Client: The target is the BRCT domain of DNA ligase 4 from Yarrowia lipolytica.

Target sequence: RPTSVFKATSFAVLSDMSSPRYMSKAAVENLIKKHGGTVFQTVEGPHTIPVADTRTIKVQALTKRVHGVDVIRPNWLLDCINEEKLVALEPRNL

Starting antibody Fv: VH: QVQLQQSGSEMARPGASVKLPCKASGDTSFKKWFHWVKQRHGHGPEWIGNILPLVEEINYAEKFKNKVTLTVDRSSRTVYMHLSRLTSEDSAVYYCTRLNSNGAMGYWGQGTSLTVSS VL: DILMTQTPLSLPVSLGDQASISCRSSQNLVGGDGTILLEWYLQRPGQSPKLLIYKASNRASGVPDRFSGSGSGTDFTLKISRVEAEDLGIYYCFQSFQYPATFGGGTKLEIK

Predicted complex (target, then binder):
């Protein structure tokens, strides 16, 4: 049941989990695209939302380079899809 | 509180298929992974696979890929496990379980006892 | 697949004894963020498994403090400081570090 909830929204997925507890990088990217979003492999600027489930080397490098950047968990994507709109970030999403 | 309601017993003949329900009630969230676990009498549990119902992301253990299909009916808040081409090796108790807020299998159904015999 | 090896297979005790159950994984279960994806479950006769310990050492809600988990890497231990009748059953360790998730073979805690 695709929506357009991520229309005009860009993401970079910075973690890749192969575990029964998480979605893989490919699964998260496909979910973003299915719901109208754009996927980049790196954070291209202030408009690219970084997504990760764990504090990977890429996440660490990004947070050193960009002061105050929020890296969001894929659970926020699920919240938005469930509500069919972009929802406010909450602490459990970071 | 989350409750997972499974059927108590199911009977089937070899070669048939069966569809085992797991109905979620209470403070449910289809944003959490549901897992299925097989346990033959006198044996330890085996992980079968999981489903994230909101987005229908599904994974199977390799052993079960050609035996099991997981589906969801969100309107009835029910996750299903389909078993095909049944043999006596499929006779077992099948548990449905859901991850809690700590990411562990904190909520368990009571299990469905499947008996496959001629 | 990650093999989970439990010892002993059977652990006879008297009520009030301390019990110690070992679980060894064939691979390191510590993730990149330091999270240890090792859990312990108790299955009493005729019942569904019940979560006791998550992340190797954290007690699940409602689990008495006589249960403790420890270990990291590949070697993990569950201890029961004073065994009570309700603790009898089969204990399983479980990893969700990678697909497929796997259980240990079980340790039966039973009366001498």
């Amino acid at each position: 049941r695709p929506t357009s909830v991520f229309k005009a929204t860009s993401f970079a997925v910075l973690s890749d989990m192969s575990s029964p507890r998480y979605m893989s990088k490919a699964a998260v990217e496909n979910l973003i695209k299915k719901h109208g979003g754009t996927v980049f492999q790196t954070v291209e600027g202030p408009h690219t939302i970084p997504v990760a489930d764990t504090r990977t080397i890429k996440v660490q490098a990004l947070t050193k380079r960009v002061h105050g950047v929020d890296v969001i968990r894929p659970n926020w994507l699920l919240d938005c899809i469930n509500e069919e709109k972009l929802v406010a970030l909450e602490p459990r999403n970071l | 509180q989350v409750q997972l309601q499974q059927s108590g017993s199911e009977m089937a003949r070899p070669g048939a298929s069966v569809k085992l329900p797991c109905k979620a009630s209470g403070d449910t969230s289809f944003k959490k992974w549901f897992h299925w676990v097989k346990q033959r009498h006198g044996h330890g549990p085996e992980w079968i696979g999981n489903i994230l119902p909101l987005v229908e992301e599904i994974n199977y253990a390799e052993k079960f890929k050609n035996k099991v299909t997981l589906t969801v009916d969100r309107s009835s808040r029910t996750v299903y496990m389909h078993l095909s081409r049944l043999t006596s090796e499929d006779s077992a108790v099948y548990y449905c379980t859901r991850l809690n807020s700590n990411g562990a299998m904190g909520y368990w159904g009571q299990g469905t006892s499947l008996t496959v015999s001629s | 697949d990650i093999l989970m090896t439990q010892t002993p297979l059977s652990l006879p005790v008297s009520l009030g004894d301390q019990a110690s159950i070992s679980c060894r994984s064939s691979q390191n279960l510590v993730g990149g963020d330091g999270t240890i994806l090792l859990e312990w479950y108790l299955q009493r006769p005729g019942q569904s498994p019940k979560l006791l310990i998550y992340k190797a050492s954290n007690r699940a809600s409602g689990v008495p403090d006589r249960f403790s988990g420890s270990g990291s890497g590949t070697d993990f231990t569950l201890k029961i400081s004073r065994v009570e009748a309700e603790d009898l059953g089969i204990y399983y360790c479980f990893q969700s570090f990678q697909y497929p998730a796997t259980f240990g073979g079980g340790t039966k805690l039973e009366i001498k």

Consultant: All structures and outcomes here come from structure prediction, with no measurement of binding behind them.

Client: With H: and L: marking the heavy and light chains, each numbered sequentially, and target residues unprefixed, what does H:p.Lys31Asn do?

Consultant: H:Lys31, in CDR-H1, forms a salt bridge with Asp79 and rests against Asn82, near the like-charged Arg92. The variant ranks worse. Asparagine touches Leu78 and hydrogen-bonds to Asp79, probably a poor substitute for the charge pair, and H:Trp33 loses Met23. The starting design remains our template, the best so far.

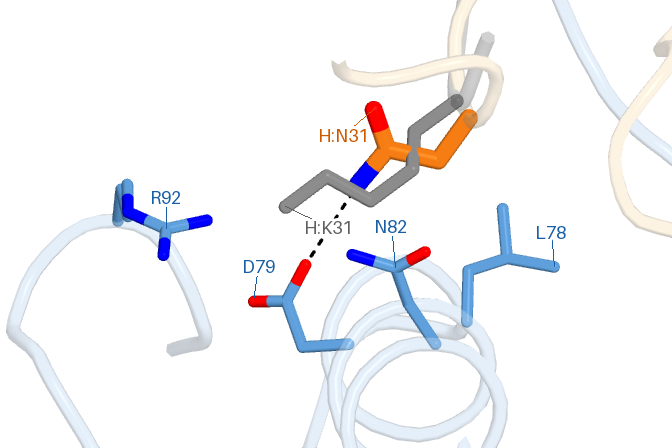
H:p.Lys31Asn beside Leu78, Asp79, Asn82 and Arg92, with the old side chain gray, the new one orange and target residues blue. Only one of the repeated predictions is pictured each time, with dashes for its possible hydrogen bonds; a bond that most other predictions lack is treated as absent in the text.

Client: What about H:p.Val55Pro with L:p.Phe97Leu?

Consultant: H:Val55, in CDR-H2, sits against the helical residues Leu31 and Leu78, while L:Phe97, in CDR-L3, grazes Ser18, Ser19 and Pro20. The pair is computed to be highly unfavorable, and the antibody cannot be placed reliably. Proline might distort CDR-H2, but either swap could be responsible.

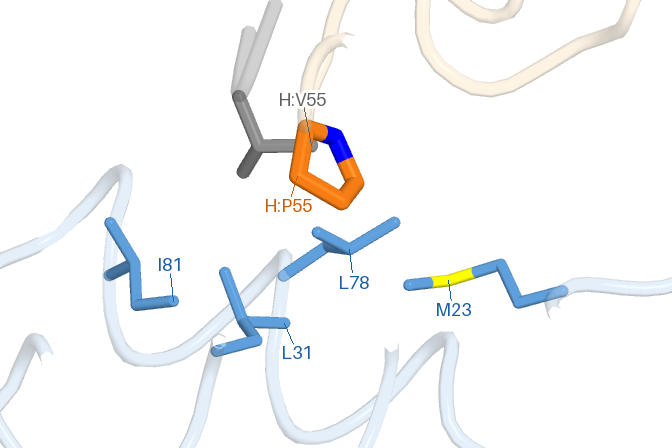
H:p.Val55Pro near Met23, Leu31, Leu78 and Ile81.

Client: And H:p.Lys31Trp with H:p.Asn102Tyr?

Consultant: The lysine pairs with Asp79, and H:Asn102, in CDR-H3, makes a backbone hydrogen bond to Arg21. This variant ranks far worse. Tyrosine keeps that bond, while tryptophan lies against Leu78 and Asn82 without a salt bridge. H:Glu57 gains Ser24 and Ala27, but H:Leu54 loses Asn82 and H:Val55 loses Leu78, suggesting that CDR-H2 shifts on the helices.

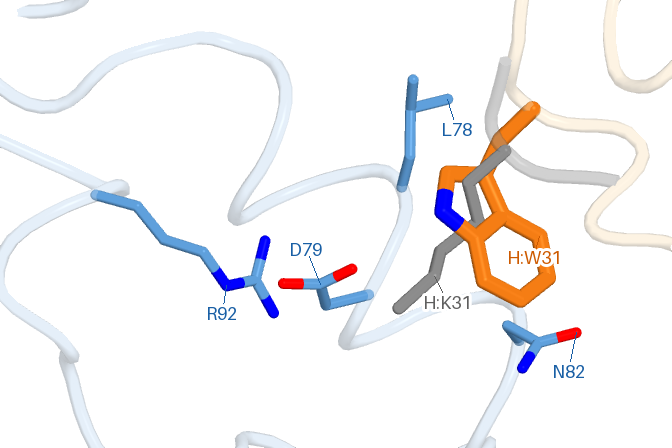
H:p.Lys31Trp with Leu78, Asp79, Asn82 and Arg92.

Client: How do H:p.Gly103Ala and L:p.Tyr99Trp fare together?

Consultant: H:Gly103 also bonds to Arg21 through its backbone. L:Tyr99, in CDR-L3, covers Ser18, Ser19 and Pro20 and hydrogen-bonds to the Ser19 backbone. The modelled interaction gets weaker. Alanine preserves the Arg21 bond, whereas tryptophan gives up Ser18 and the Ser19 bond. That polar loss is a plausible cause, though the swaps are not separated.

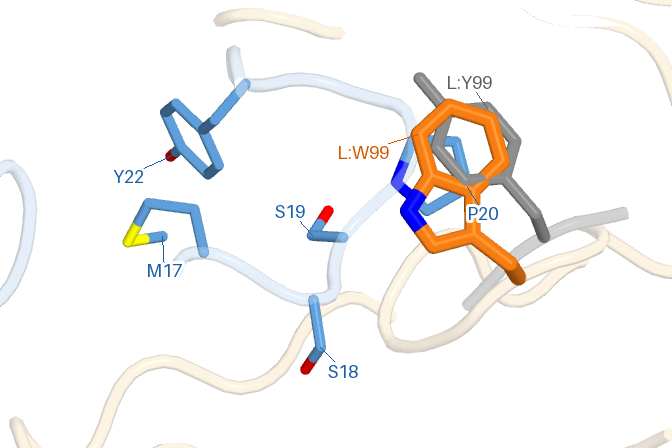
L:p.Tyr99Trp beside Ser18, Ser19 and Pro20.

Client: What happens with H:p.His35Tyr and H:p.Val55Trp?

Consultant: H:His35, in CDR-H1, only brushes Pro20, and H:Val55 meets Leu31 and Leu78. The variant is predicted to bind much worse, with no dependable arrangement of the complex. Both side chains grow, so crowding at either site is possible.

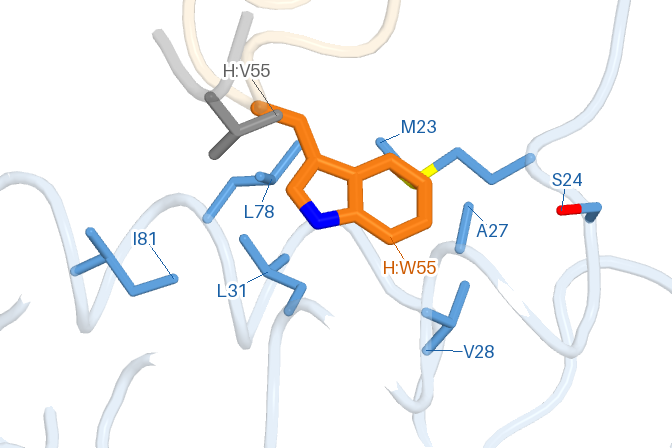
H:p.Val55Trp among Met23, Ala27, Leu31, Leu78 and Ile81.

Client: Suppose we combine H:p.Trp33Tyr and H:p.Leu54Arg?

Consultant: H:Trp33, in CDR-H1, lies against Arg21 and Met23 and hydrogen-bonds to the Arg21 backbone. H:Leu54, in CDR-H2, contacts Leu78 and Asn82. The combination ranks far worse, and its placement is too uncertain to read contacts from. A charge beside hydrophobic Leu78 could be costly, but neither swap is isolated.

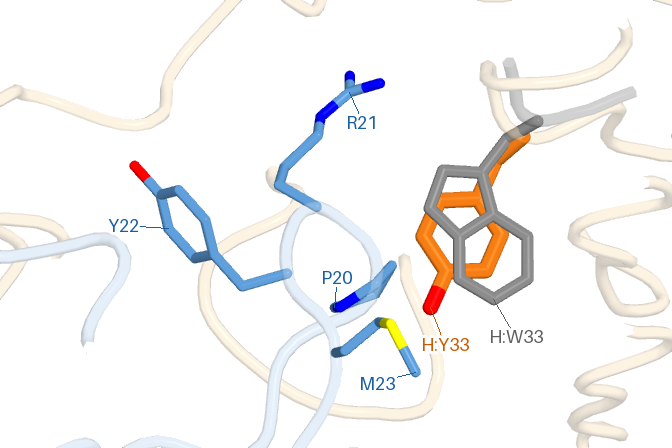
H:p.Trp33Tyr near Pro20, Arg21, Tyr22 and Met23.

Client: What of H:p.Lys31Ser with L:p.Phe97Tyr?

Consultant: The lysine holds Asp79 and touches Asn82, and the phenylalanine skims Ser18 through Pro20. The modelled interface deteriorates. Serine contacts only Leu78, and tyrosine stays peripheral, now brushing Met17 too. The missing salt bridge again seems the likelier cause.

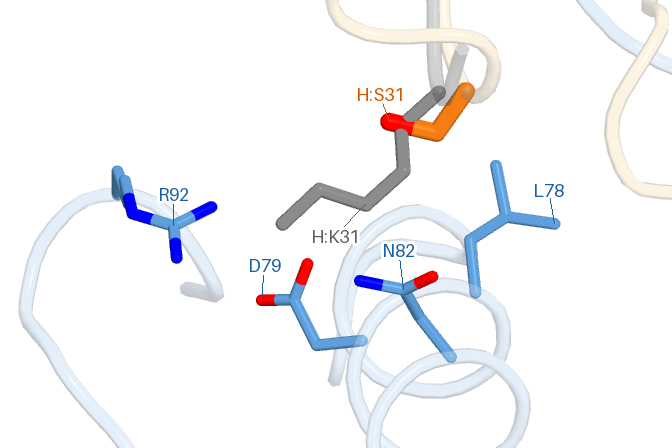
H:p.Lys31Ser with Leu78, Asp79, Asn82 and Arg92.

Client: And H:p.Asn50Trp alone?

Consultant: H:Asn50, in CDR-H2, hydrogen-bonds to the backbone of Pro20. The swap is computed to be very unfavorable, leaving no trustworthy model of the complex. A bulky indole probably cannot fit where a small amide meets this loop.

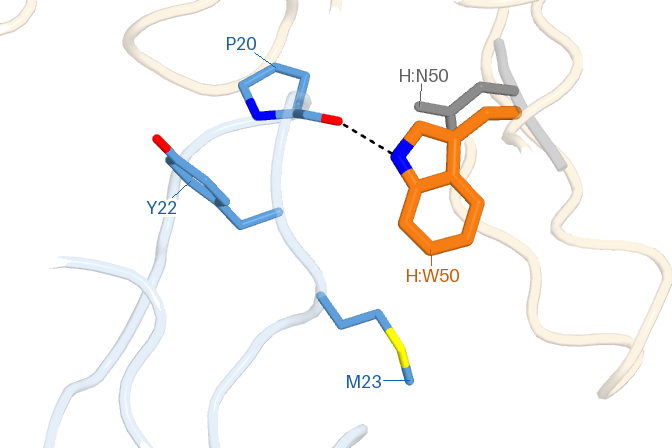
H:p.Asn50Trp beside Pro20, Tyr22 and Met23.

Client: How about H:p.Leu52Ile with H:p.Ser101Glu?

Consultant: H:Leu52, in CDR-H2, rests on Met23 and Leu78, while H:Ser101, in CDR-H3, has no consistent contact with the target. The variant ranks better and becomes the template. Isoleucine keeps both partners, glutamate also stays clear of the target, and H:Val55 gains Ile81. Different branching may settle the hydrophobic patch, although the glutamate could contribute indirectly.

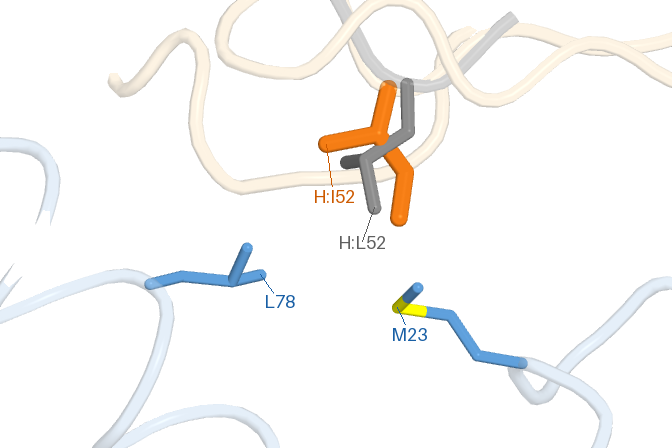
H:p.Leu52Ile with Met23 and Leu78.

Client: What does H:p.Trp33Tyr do alongside H:p.Gly103Pro?

Consultant: In this template H:Trp33 touches Arg21, Tyr22 and Met23 and bonds to the Arg21 backbone, while the backbone of H:Gly103 bonds to Arg21. The modelled interaction gets stronger, so both swaps carry forward.

Tyrosine keeps Arg21 and Met23 without the hydrogen bond, and proline makes no lasting contact. Arg21 also loses H:Asn102 and L:Leu37, and Met23 loses H:Glu57. However, L:Glu39 now forms a salt bridge with Arg21, and L:Asp33 reaches Arg55. The new charge pair may outweigh the losses, though neither swap can be credited alone. Tyrosine's acceptance here makes H:p.Leu54Arg the likelier problem earlier.

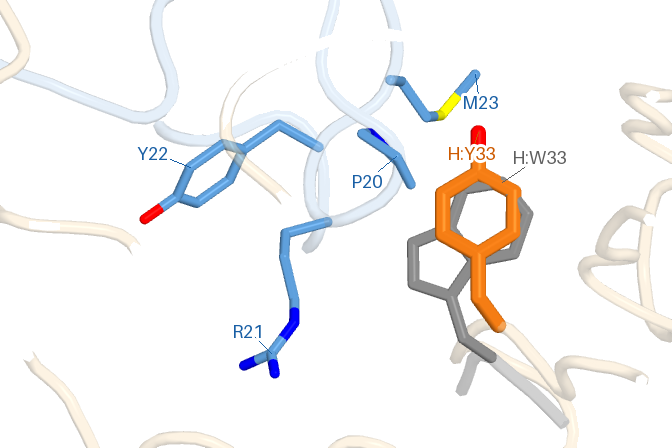
H:p.Trp33Tyr with Pro20, Arg21, Tyr22 and Met23.

Client: What if H:p.Tyr33Trp accompanies L:p.Phe97Tyr?

Consultant: H:Tyr33 lies on Arg21 and Met23, and L:Phe97 now contacts Met17. The modelled interface deteriorates sharply. Tryptophan touches Tyr22 and Met23 but not Arg21, and the new tyrosine merely skims Ser18 through Pro20. H:Trp47 and H:Asn50 both lose Pro20, and L:Asp33 loses Arg55. The target loop seems to be unseated, by either swap or both.

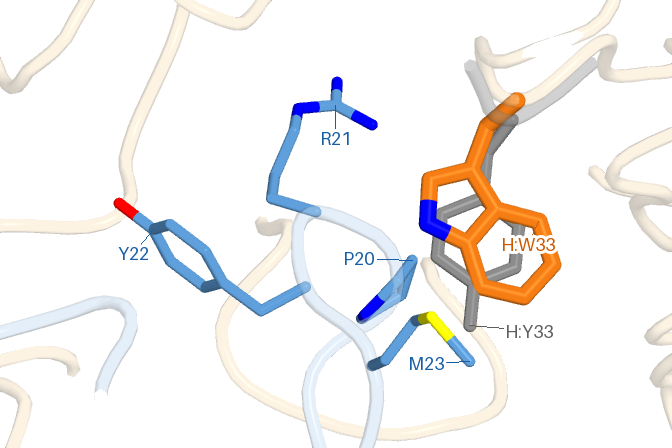
H:p.Tyr33Trp near Pro20, Arg21, Tyr22 and Met23.

Client: What is the effect of H:p.Glu57Ile?

Consultant: H:Glu57, in CDR-H2, has only glancing contact with Met23 and Ala27. The variant is predicted to bind far worse. Isoleucine settles against Met23, but H:Tyr33 loses that residue and H:Trp47 loses Pro20. The added hydrophobic contact apparently comes at the expense of more useful ones.

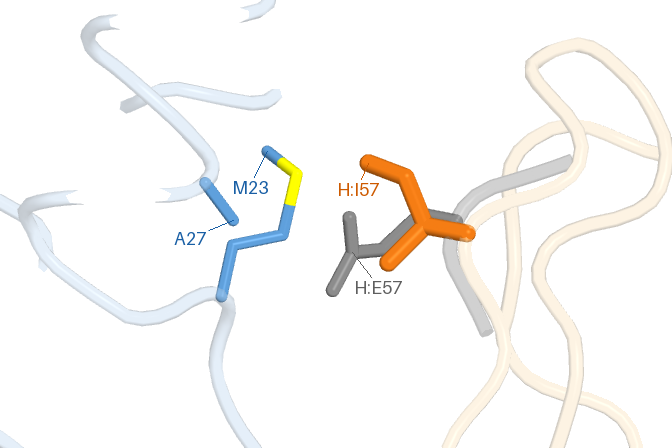
H:p.Glu57Ile beside Met23 and Ala27.

Client: And L:p.Tyr99Lys?

Consultant: The tyrosine spans Ser18 through Pro20 and bonds to the Ser19 backbone. The swap is computed to be favorable and joins the template. Lysine keeps Pro20 and forms a backbone-to-backbone hydrogen bond with Ser18. L:Phe97 gains backbone bonds with Ser18 and Ser19, and H:Glu57 regains Met23, though L:Asp33 loses Arg55. No salt bridge appears, so a slimmer side chain probably lets the two backbones pair, which tryptophan did not.

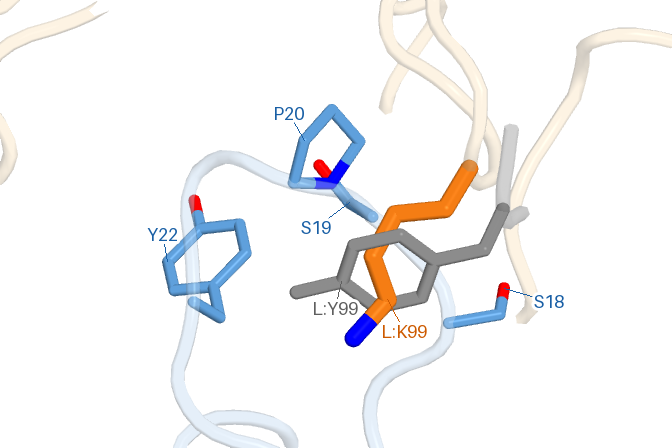
L:p.Tyr99Lys with Ser18, Ser19, Pro20 and Tyr22.

Client: How does H:p.Glu57Ile behave with L:p.Leu37Tyr?

Consultant: Here H:Glu57 rests on Met23, and L:Leu37, in CDR-L1, on Arg21. The modelled interaction gets much weaker. Isoleucine reaches Met23 and Leu31, tyrosine spreads over Ser19, Arg21 and Tyr22, and H:Pro103 gains a backbone bond to Arg21. Yet H:Asn100 loses its own bond to Arg21, H:His35 loses Pro20, and H:Tyr33 again loses Met23. That repetition points to the isoleucine, leaving the tyrosine's effect unclear.

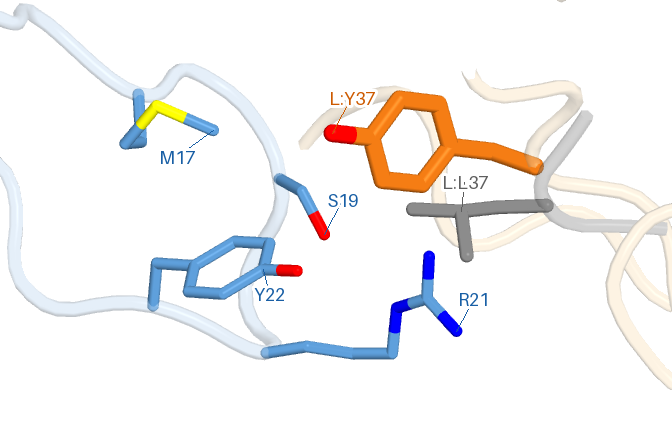
L:p.Leu37Tyr near Ser19, Arg21 and Tyr22.

Client: What about H:p.Lys31Thr with H:p.Glu57Ile?

Consultant: The lysine touches Leu78 and Asn82 and pairs with Asp79, and the glutamate touches Met23. This variant ranks far worse. Threonine keeps Leu78 and Asn82 without the salt bridge, and isoleucine keeps Met23. H:Pro103 bonds to Arg21, but H:Tyr33 loses Met23, H:His35 loses Pro20 and H:Leu54 loses Leu78. Both swaps plausibly cost something.

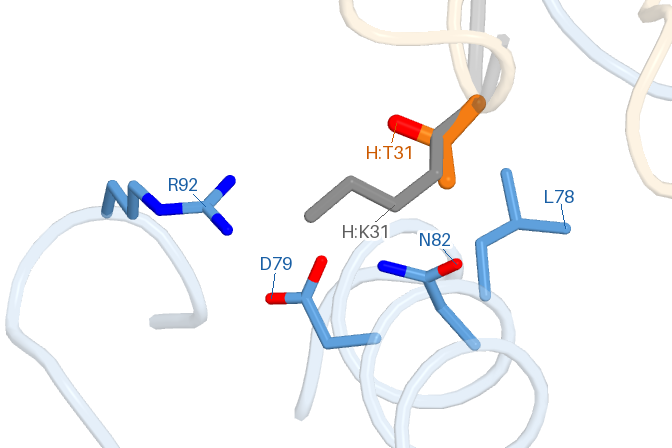
H:p.Lys31Thr with Leu78, Asp79, Asn82 and Arg92.

Client: And H:p.Lys31Thr by itself?

Consultant: It replaces the same lysine, beside Leu78, Asp79 and Asn82. The variant is predicted to bind worse, though less severely than with the isoleucine. Threonine again holds only Leu78 and Asn82. H:Leu54 trades Leu78 for Ile81 and H:Pro103 gains Tyr22, while H:His35 loses Pro20 and H:Asn100 loses Arg21. Every replacement at H:31 removes the salt bridge, which suggests that it outweighs any repulsion from Arg92.

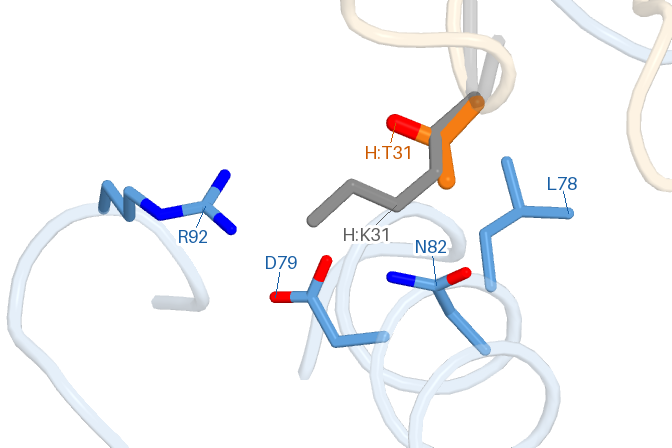
H:p.Lys31Thr as a single swap beside Leu78, Asp79, Asn82 and Arg92.

Client: Which design is best overall?

Consultant: The template carrying H:p.Trp33Tyr, H:p.Leu52Ile, H:p.Ser101Glu, H:p.Gly103Pro and L:p.Tyr99Lys. It ranks far better than the start, and its interface is predicted with confidence.

Its sequence: VH: QVQLQQSGSEMARPGASVKLPCKASGDTSFKKYFHWVKQRHGHGPEWIGNIIPLVEEINYAEKFKNKVTLTVDRSSRTVYMHLSRLTSEDSAVYYCTRLNENPAMGYWGQGTSLTVSS VL: DILMTQTPLSLPVSLGDQASISCRSSQNLVGGDGTILLEWYLQRPGQSPKLLIYKASNRASGVPDRFSGSGSGTDFTLKISRVEAEDLGIYYCFQSFQKPATFGGGTKLEIK

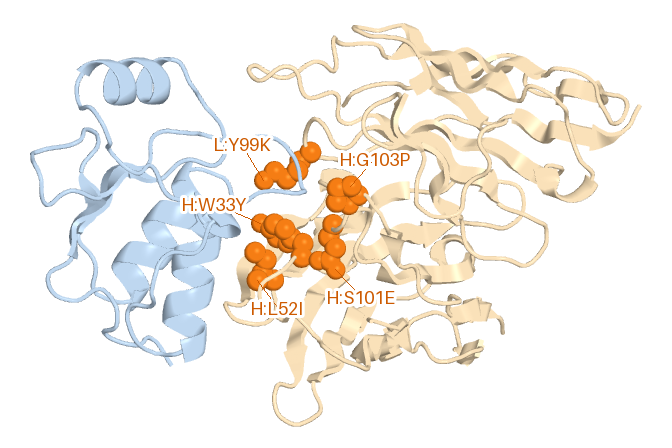
The whole final complex, with the target pale blue, the binder pale orange and side chains that differ from the start as orange spheres.

Client: What does this target want from a binder?

Consultant: The predictions favor a close fit around the loop from Ser18 to Met23. Ser18 and Ser19 take backbone hydrogen bonds from CDR-L3, with flexible lysine preferred to an aromatic at L:99. Pro20 sits against H:His35 and framework H:Trp47, with small, polar H:Asn50 bonding to its backbone. Arg21 has an acidic partner in L:Glu39, hydrogen bonds from H:Asn100 and L:Ser96, and cover from L:Leu37 and H:Tyr33, the latter favored in company with H:Pro103.

Toward the helices, the predictions favor moderate-sized aliphatic side chains at H:52, H:54 and H:55 against Met23, Leu31, Leu78 and Ile81, and a positive lysine at H:31 for Asp79.

They argue against a neutral residue at H:31, tryptophan at H:50, and isoleucine in place of H:Glu57. Arginine at H:54, proline or tryptophan at H:55, and tyrosine at H:35 or L:97 are also suspect, though seen only in paired swaps. A new contact is unlikely to help if it loosens the hold on Pro20, Arg21 and Met23 together.